Substitutions in a nanobody designed against CheD

The binder covered a stretch of β-strands and neighbouring loops on the probable chemoreceptor glutamine deamidase CheD from Burkholderiales. This surface mixed exposed leucines, valines and aromatic rings with charged side chains, including several arginines. The binder was a nanobody (VHH) of 118 residues, numbered here sequentially along the chain rather than by an antibody scheme.

Target sequence: MPYSHAAQAGPCELLLQPGDYFVGGGGCRVRTLLGSCVSIVLWDPLRRIGAMSHFLLARRPAGCRQPSARYADDALALMATRLGALGVDLRRCEARIFGGADMFGRPPRAGLPRIGLENGECARQLLSERGIAVHGEHLFGSAYRVIVFEPGSGAVWLRHGGAGLVH

Starting nanobody sequence: EVQLQESGGGLVQAGGSLRLSCAASGSISRNNIRGWYRQAPGKQREVVAVITSNGYTIYVDSVKGRFTISRDNAKNTVYLQMNSLKPEDTAVYYCNVEYSFNLDDIEWGKGTLVTVSS

Modelled complex:
């Protein structure tokens, strides 16, 4: 069962904020905007339930003990807990990863922070460590992304690059 | 029908400032995305800054620290404060709105010219 009855009220269109995550089923579309941040999308085709993150950094700062979906490892753990409570086996989920841009244009200067790269690589590693199959990626590059996830169907739409492009 | 009206472009000396405004009207999702883009002569249109309805922003790195995108949701208006302007910032600046969750639902302004003289 989808856990959120907000997915049953009128159009459920959610703009996912940085540091937030979503877990839920049909009746919703979830949109987020990604620069250097990364979204992990998980979808259970059996239950038609999904999750989506928007994390900013790979790991919590030293000394910070509070979990937060701002961090990749925490975001995945939080989604895993909520999906598990709904009976989802994460190893049967389909994962997709988006984001991780460096908004430098060309070419990036050596020595600049590689936050997008770190976030994308961390997402890959975290999913691999949990045995979750990655069904698709759209990572890195120099352009921001807008994605829309539809948990009821598992569909993800993406717009990347090119100001004013319509697909 | 969604309509955009831009203002604030002009000629300014390097090191100067300008503020662009873009008012929107029409049927626009509460969870919309607004942006500023620019097109220099002979180049493709590129993103400058983007802002969500809840205030999350993305900037191209060449303008970080110099440009600030902001919005006033009550006025349906997005702004671009441009400080420390350089001749490289010379371009036609366009605003847009992504007015629904359909990724094709984007409306553009007509553009406003910003010229930065050395």
């Amino acid at each position: 069962m989808p856990y959120s009855h907000a997915a049953q009220a009128g159009p459920c269109e959610l703009l996912l904020q940085p540091g937030d995550y979503f877990v839920g089923g049909g009746g919703c579309r979830v949109r987020t905007l990604l620069g250097s941040c990364v979204s992990i999308v998980l979808w259970d085709p059996l239950r038609r339930i999904g999750a989506m993150s928007h994390f900013l950094l790979a790991r919590r700062p030293a000394g910070c003990r509070q979990p937060s979906a701002r961090y990749a490892d925490d975001a995945l753990a939080l989604m895993a807990t909520r999906l598990g409570a709904l009976g989802v086996d994460l190893r049967r989920c389909e994962a997709r990863i988006f984001g991780g841009a460096d908004m430098f244009g060309r070419p990036p200067r050596a020595g600049l922070p590689r936050i997008g790269l770190e976030n994308g690589e961390c997402a890959r590693q975290l999913l691999s460590e949990r045995g979750i199959a990655v069904h698709g990626e759209h990572l890195f590059g120099s352009a921001y992304r807008v994605i829309v996830f539809e948990p009821g169907s598992g569909a993800v739409w993406l717009r990347h690059g090119g100001a004013g492009l319509v697909h | 029908e969604v309509q955009l009206q831009e203002s604030g472009g002009g000629l300014v000396q390097a090191g100067g400032s300008l503020r662009l405004s873009c008012a929107a009207s029409g049927s626009i999702s509460r969870n919309n995305i607004r942006g500023w883009y620019r097109q220099a002569p002979g180049k493709q249109r590129e993103v400058v800054a983007v802002i969500t309805s809840n205030g999350y922003t993305i900037y191209v790195d060449s303008v970080k620290g110099r440009f600030t995108i902001s919005r006033d949701n009550a006025k349906n208006t997005v702004y671009l404060q441009m400080n420390s302007l350089k001749p490289e910032d010379t371009a036609v600046y366009y605003c847009n709105v992504e007015y629904s969750f359909n990724l094709d639902d984007i409306e553009w302004g007509k553009g406003t010219l910003v010229t930065v003289s050395s």

All structures and changes in binding were predicted by computer, and none was measured in the lab.

In the starting model, the binder's CDR1 lay against target E13, L15, R31 and V146. CDR2 covered target L33 and its surroundings, while CDR3 reached from target E13 and R29 across to the strand carrying W157, L158 and R159. The nanobody framework also took part, meeting target loop residues M103, F104 and Y144. Each mutant was made from the best design so far, called the incumbent, and compared with it.

Y56T in the binder was expected to lower affinity for the target sharply. In the starting design, this CDR2 tyrosine rested against target P18, L33 and H54. With threonine there, the nanobody could not be placed on the target with any confidence, so there were no new contacts to read. An aromatic ring offers a broad face to proline, leucine and histidine side chains, and the short, branched threonine probably could not span the same patch. The starting design remained the incumbent.

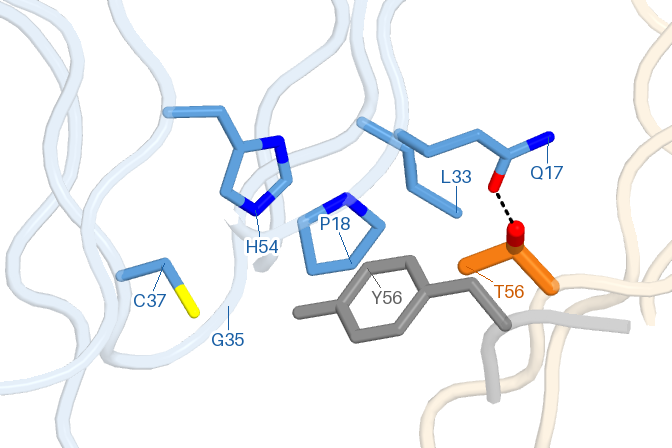
Y56T is shown with the old side chain in gray, the new one in orange, and target Q17, P18, L33, G35, C37 and H54 in blue. Here and below, any dashes link polar atoms that lie close in one sampled model; the text goes by what most predictions agree on, which may be fewer bonds.

Note that L103F, in CDR3, was expected to weaken the complex with the target. The leucine sat on a hydrophobic patch formed by target V146, V148, W157 and L158. Phenylalanine kept W157 and L158 but lost the valines, instead touching target R159 and making a backbone hydrogen bond to it. Binder E98 also gained a salt bridge with target R31. The larger, rigid ring may have been unable to settle against the valines, a loss that the new polar contacts apparently did not repay. The substitution was dropped.

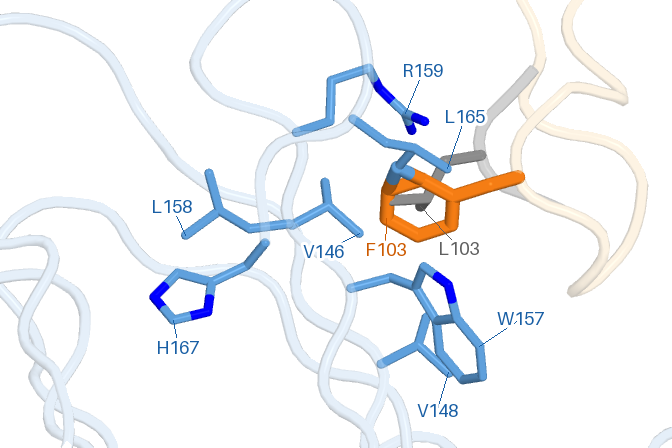
L103F is shown among target residues including V146, V148, W157, L158 and R159.

The T57A substitution, in CDR2, was predicted to enhance affinity for the target. Neither threonine nor alanine made a consistent contact with CheD, although the neighbouring binder residue I58 picked up a contact with target G35. Removing a β-branched side chain may have let this part of CDR2 settle differently, but the contacts did not establish a cause. This mutant became the incumbent, and A57 was carried forward.

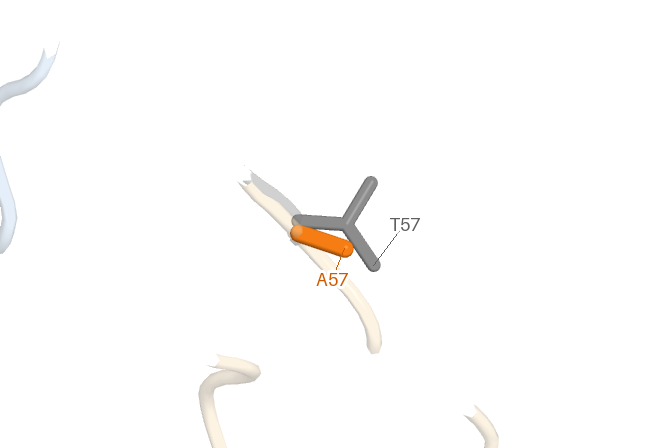
T57A is shown on the binder, with no target residue near enough to be drawn.

For S29Y+N102R, the computed verdict was a gain. In CDR1, S29 had only grazed target E13, whereas tyrosine hydrogen-bonded to E13 and lay against both E13 and R31. In CDR3, N102 had brushed target R29, and the arginine that replaced it found no lasting partner. Elsewhere, binder F101 and L103 gained backbone hydrogen bonds to target R31 and R159, respectively. Binder N31 lost its contact with target L15 and its backbone hydrogen bond to target R31, and binder I33 also lost contact with that arginine.

Tyrosine suits such a charged patch because its hydroxyl can donate a hydrogen bond to a carboxylate while its ring lies along an arginine. That made S29Y the easier substitution to rationalise, but the two arrived together and neither could be credited alone. Both joined T57A in the new incumbent.

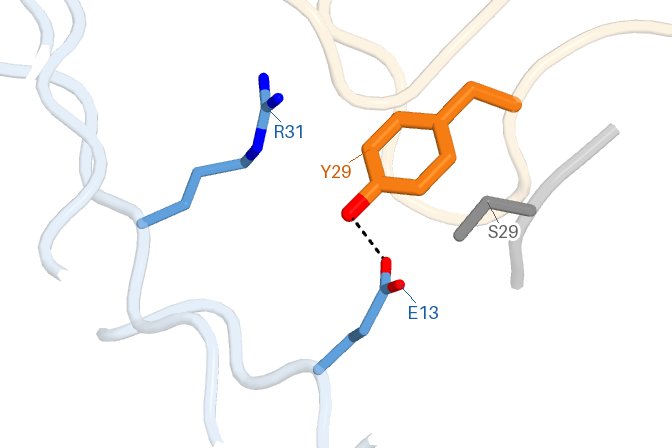
S29Y is shown beside target E13 and R31.

As for the I58R mutant, it was predicted to bind the target far worse. In the incumbent, this CDR2 isoleucine was tucked against target L33 and Y144. The mutant gave no reliable binding arrangement. A likely reason was that a long, charged side chain fitted poorly against these hydrophobic surfaces, where it would have to shed water with little in return. The incumbent kept I58.

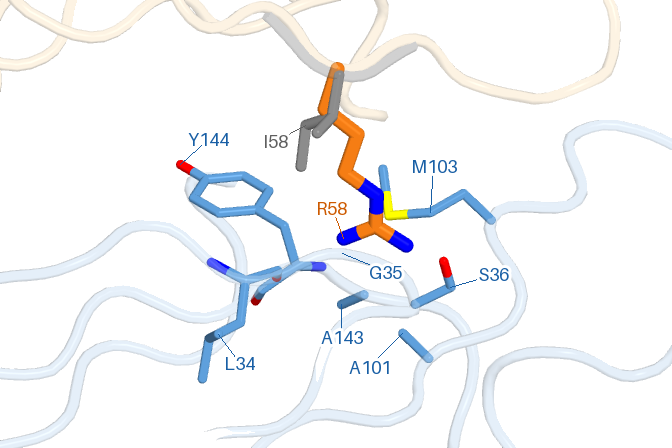
I58R is overlaid on the earlier design's pose, near target residues including L34, G35, M103 and Y144.

Y29Q+Y59L in the binder was expected to lower affinity for the target by a wide margin. Glutamine at position 29 made only glancing contact with target E13, giving up the tyrosine's hydrogen bond and its packing against E13 and R31. In CDR2, Y59 had scarcely reached target M103, and leucine made no regular contact. Binder I58 also lost target Y144, and binder E98 lost a salt bridge with target R31. A backbone hydrogen bond to that arginine passed from binder F101 to S100, while F101 gained contact with target E13. Losing the ring at position 29 was a plausible cause, though the pair did not isolate it. Neither substitution was kept.

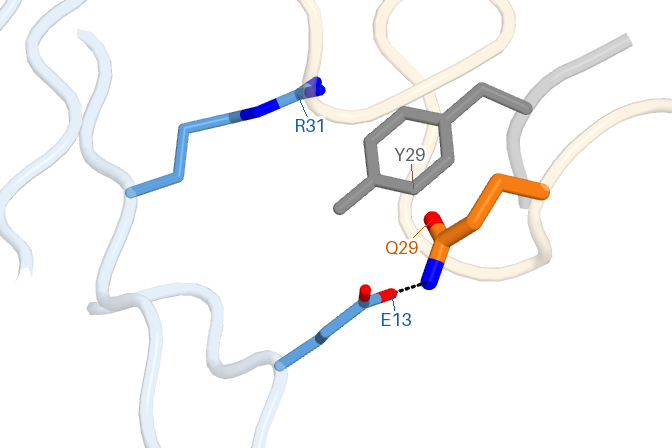
Y29Q is shown with target E13 and R31.

Note that Y59I was expected to leave the strength of the complex about unchanged. Isoleucine gave up the tyrosine's marginal contact with target M103, and binder I58 gained one with target L34. Position 59 therefore seemed to contribute little directly. This pointed toward Y29Q as the costly part of the previous mutant, with the caution that isoleucine and leucine are not interchangeable. The incumbent retained Y59.

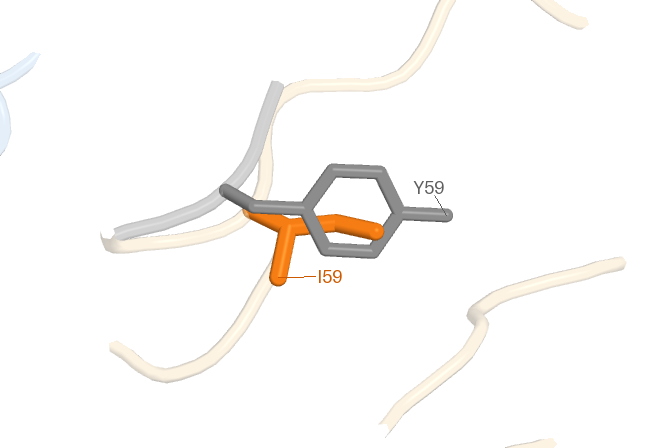
Y59I is shown without target residues, none being close enough to draw.

The N31L substitution, in CDR1, enhanced predicted affinity for the target. Asparagine had hydrogen-bonded to the backbone of target E13, and leucine replaced that bond with packing against E13 and L14. An exposed hydrogen bond often adds little, because water can satisfy both partners, so covering nonpolar surface on this strand was probably the better trade. The mutant became the incumbent, which now carried S29Y+N31L+T57A+N102R.

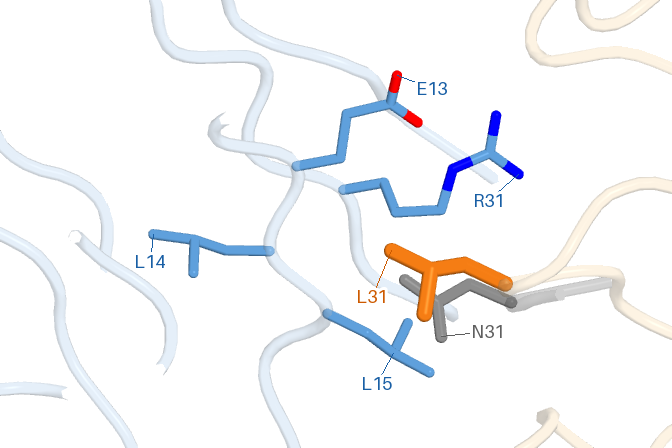
N31L is shown next to target E13, L14, L15 and R31.

The modelled verdict on I58L+L103P was neutral. Binder I58 had touched target L33, M103 and Y144, and leucine kept L33 while exchanging the others for G35. Proline at binder position 103 preserved the leucine's contacts with target V146, V148, W157, L158 and R159, including the backbone hydrogen bond to R159. Binder F101 and R102 gained contact with target W157, while binder D61 lost its packing against target M103. Both sites appeared to accept another compact, nonpolar residue, although a gain at one could have hidden a loss at the other. Unlike phenylalanine earlier, proline stayed on the target valines. The pair was not carried forward.

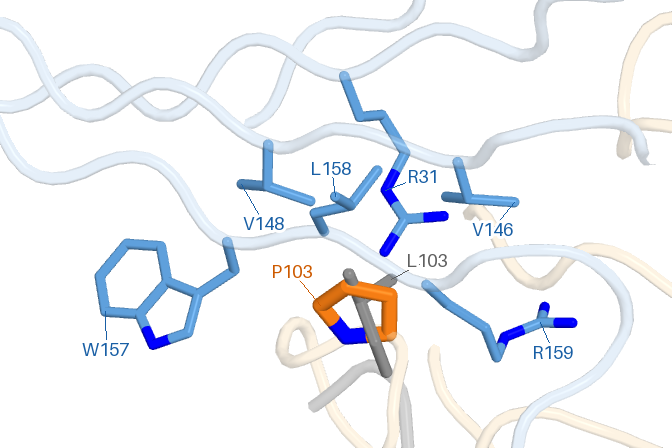
L103P is shown among target R31, V146, V148, W157, L158 and R159.

With the L31F+I106Q mutant, the prediction was much poorer binding to the target. Phenylalanine at binder position 31 still touched target E13 but no longer L14. In CDR3, I106 had rested on target R159, and glutamine hydrogen-bonded to it instead. Binder E98 gained packing against R159 but lost its salt bridge with target R31, and binder I58 lost target M103. The ring may have been too bulky for the place that leucine occupied, or the polar glutamine may have disturbed the arrangement around the target arginines. The two effects could not be separated, and the incumbent stood.

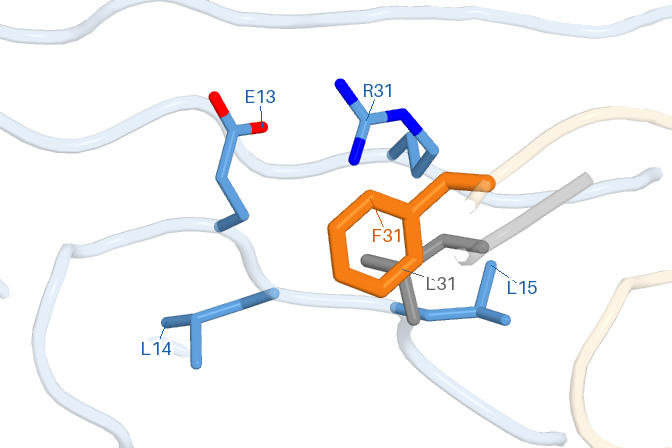
L31F is shown beside target E13, L14, L15 and R31.

F101L in the binder was expected to leave affinity for the target intact. Both residues at this CDR3 position lay against target R29 and made a backbone hydrogen bond to target R31. A backbone bond does not call for a particular side chain, and leucine apparently covered R29 well enough without an aromatic ring. With no predicted gain, F101 stayed.

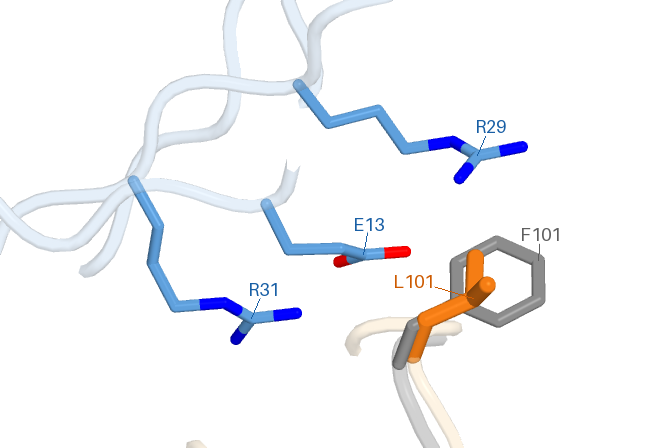
F101L is shown with target E13, R29 and R31.

Note that I106V was expected to make little difference to the strength of the complex. Isoleucine had packed against target R159, while valine, shorter by one carbon, only just reached it. Close packing here therefore seemed dispensable. This cast some suspicion on L31F in the earlier pair, but tolerance of valine did not show that glutamine was harmless. The incumbent was unchanged.

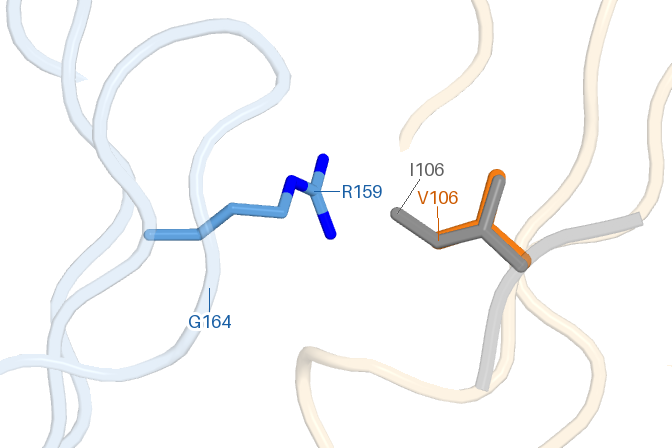
I106V is shown near target R159 and G164.

The N54R+Y56P substitutions, both in CDR2, greatly reduced predicted affinity for the target. N54 had lain against target L15 and Q17, with a backbone hydrogen bond to Q17, and Y56 had covered target P18, L33 and H54. No trustworthy placement emerged for the mutant. Proline removed the aromatic ring and would also restrict the backbone, while arginine added bulk and charge. The result agreed with Y56T in suggesting a need for the tyrosine, although the share due to N54R was unknown. Both substitutions were discarded.

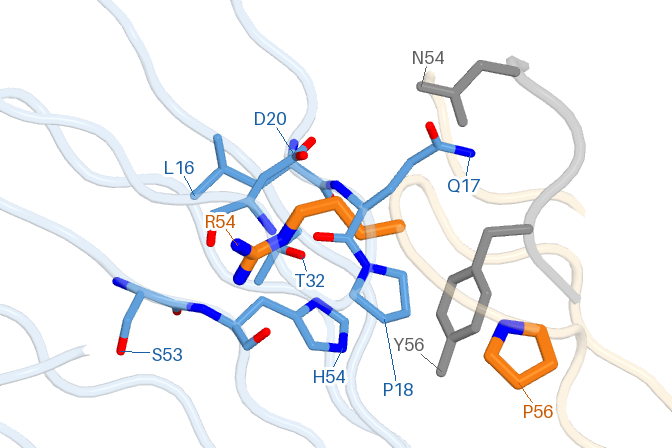
N54R+Y56P is overlaid on the earlier design's pose, with target residues including Q17, P18, D20 and H54.

For I58T, the computed verdict was a large loss. Isoleucine had bridged target L33, M103 and Y144, and with threonine the position of the nanobody became uncertain. Threonine keeps the β-branch of isoleucine but is smaller and carries a hydroxyl, so branching alone was evidently not enough. Taken with the loss for arginine and the tolerance of leucine in a pair, this suggested a need for a hydrophobic side chain of about isoleucine's size. I58 was retained.

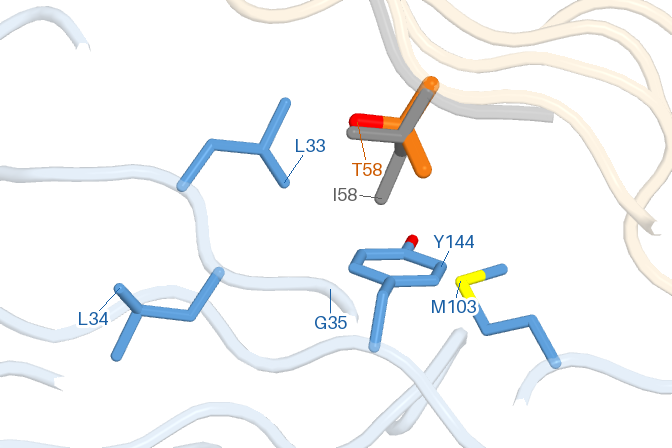
I58T is overlaid on the earlier design's pose, among target L33, L34, G35, M103 and Y144.

As for the Y29S+L31N mutant, it was expected to bind the target far worse. It restored both starting residues in CDR1 while keeping A57 and R102. Serine made no stable contact where tyrosine had engaged target E13 and R31. Asparagine exchanged the leucine's packing against target E13 and L14 for hydrogen bonds, to the backbone of E13 and from its own backbone to target R31. Binder F101 gained contact with target E13, and binder L103 lost its backbone hydrogen bond to target R159. The small polar residues thus seemed a poor replacement for the tyrosine and leucine together, and the incumbent was kept.

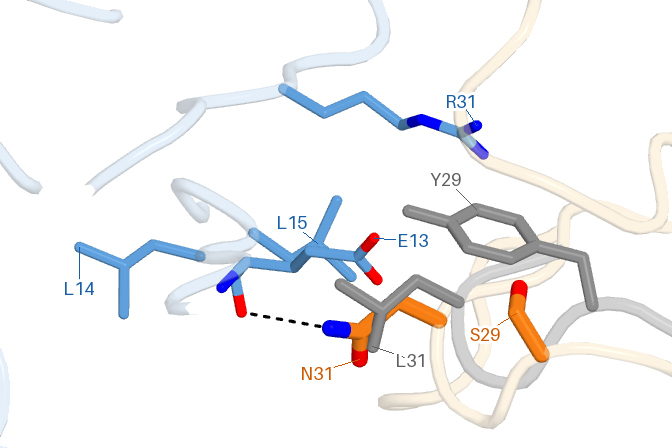
Y29S+L31N is shown with target E13, L14, L15 and R31.

The best design overall carried S29Y+N31L+T57A+N102R. It was predicted to bind far better than the starting nanobody, and its interface was modelled with confidence.

Final nanobody sequence: EVQLQESGGGLVQAGGSLRLSCAASGSIYRLNIRGWYRQAPGKQREVVAVITSNGYAIYVDSVKGRFTISRDNAKNTVYLQMNSLKPEDTAVYYCNVEYSFRLDDIEWGKGTLVTVSS

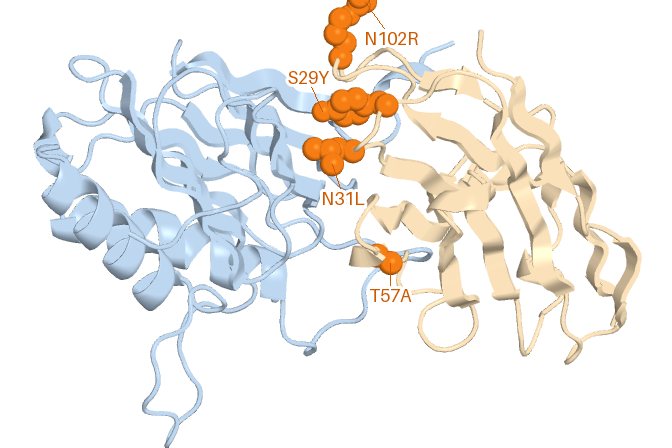
The whole final complex is shown with the target in pale blue, the binder in pale orange, and the side chains that differ from the start as orange spheres.

Against this face of CheD, the predictions favored a binder anchored by hydrophobic CDR2 side chains around target L33. That meant tyrosine at binder position 56, reaching target P18 and H54, and isoleucine or possibly leucine at 58. In CDR1 they favored leucine at 31 against target E13 and L14, along with tyrosine at 29 against target E13 and R31, although position 29 was only ever changed in pairs. Alanine was preferred to threonine at 57 despite having no steady contact. In CDR3, position 103 did best with a compact nonpolar residue that stayed on target V146 and V148. The final interface also included salt bridges from binder E98 to target R31 and R159, and framework hydrogen bonds from Y37 to target Y144 and from the D61 backbone to target M103, none of them tested by substitution.

Binder positions 59, 101 and 106 each accepted a smaller hydrophobic residue with little predicted effect. The predictions argued against removing the ring at 56, placing a polar or charged side chain at 58, enlarging 103 to phenylalanine, combining phenylalanine at 31 with glutamine at 106, or returning 29 and 31 to small polar residues.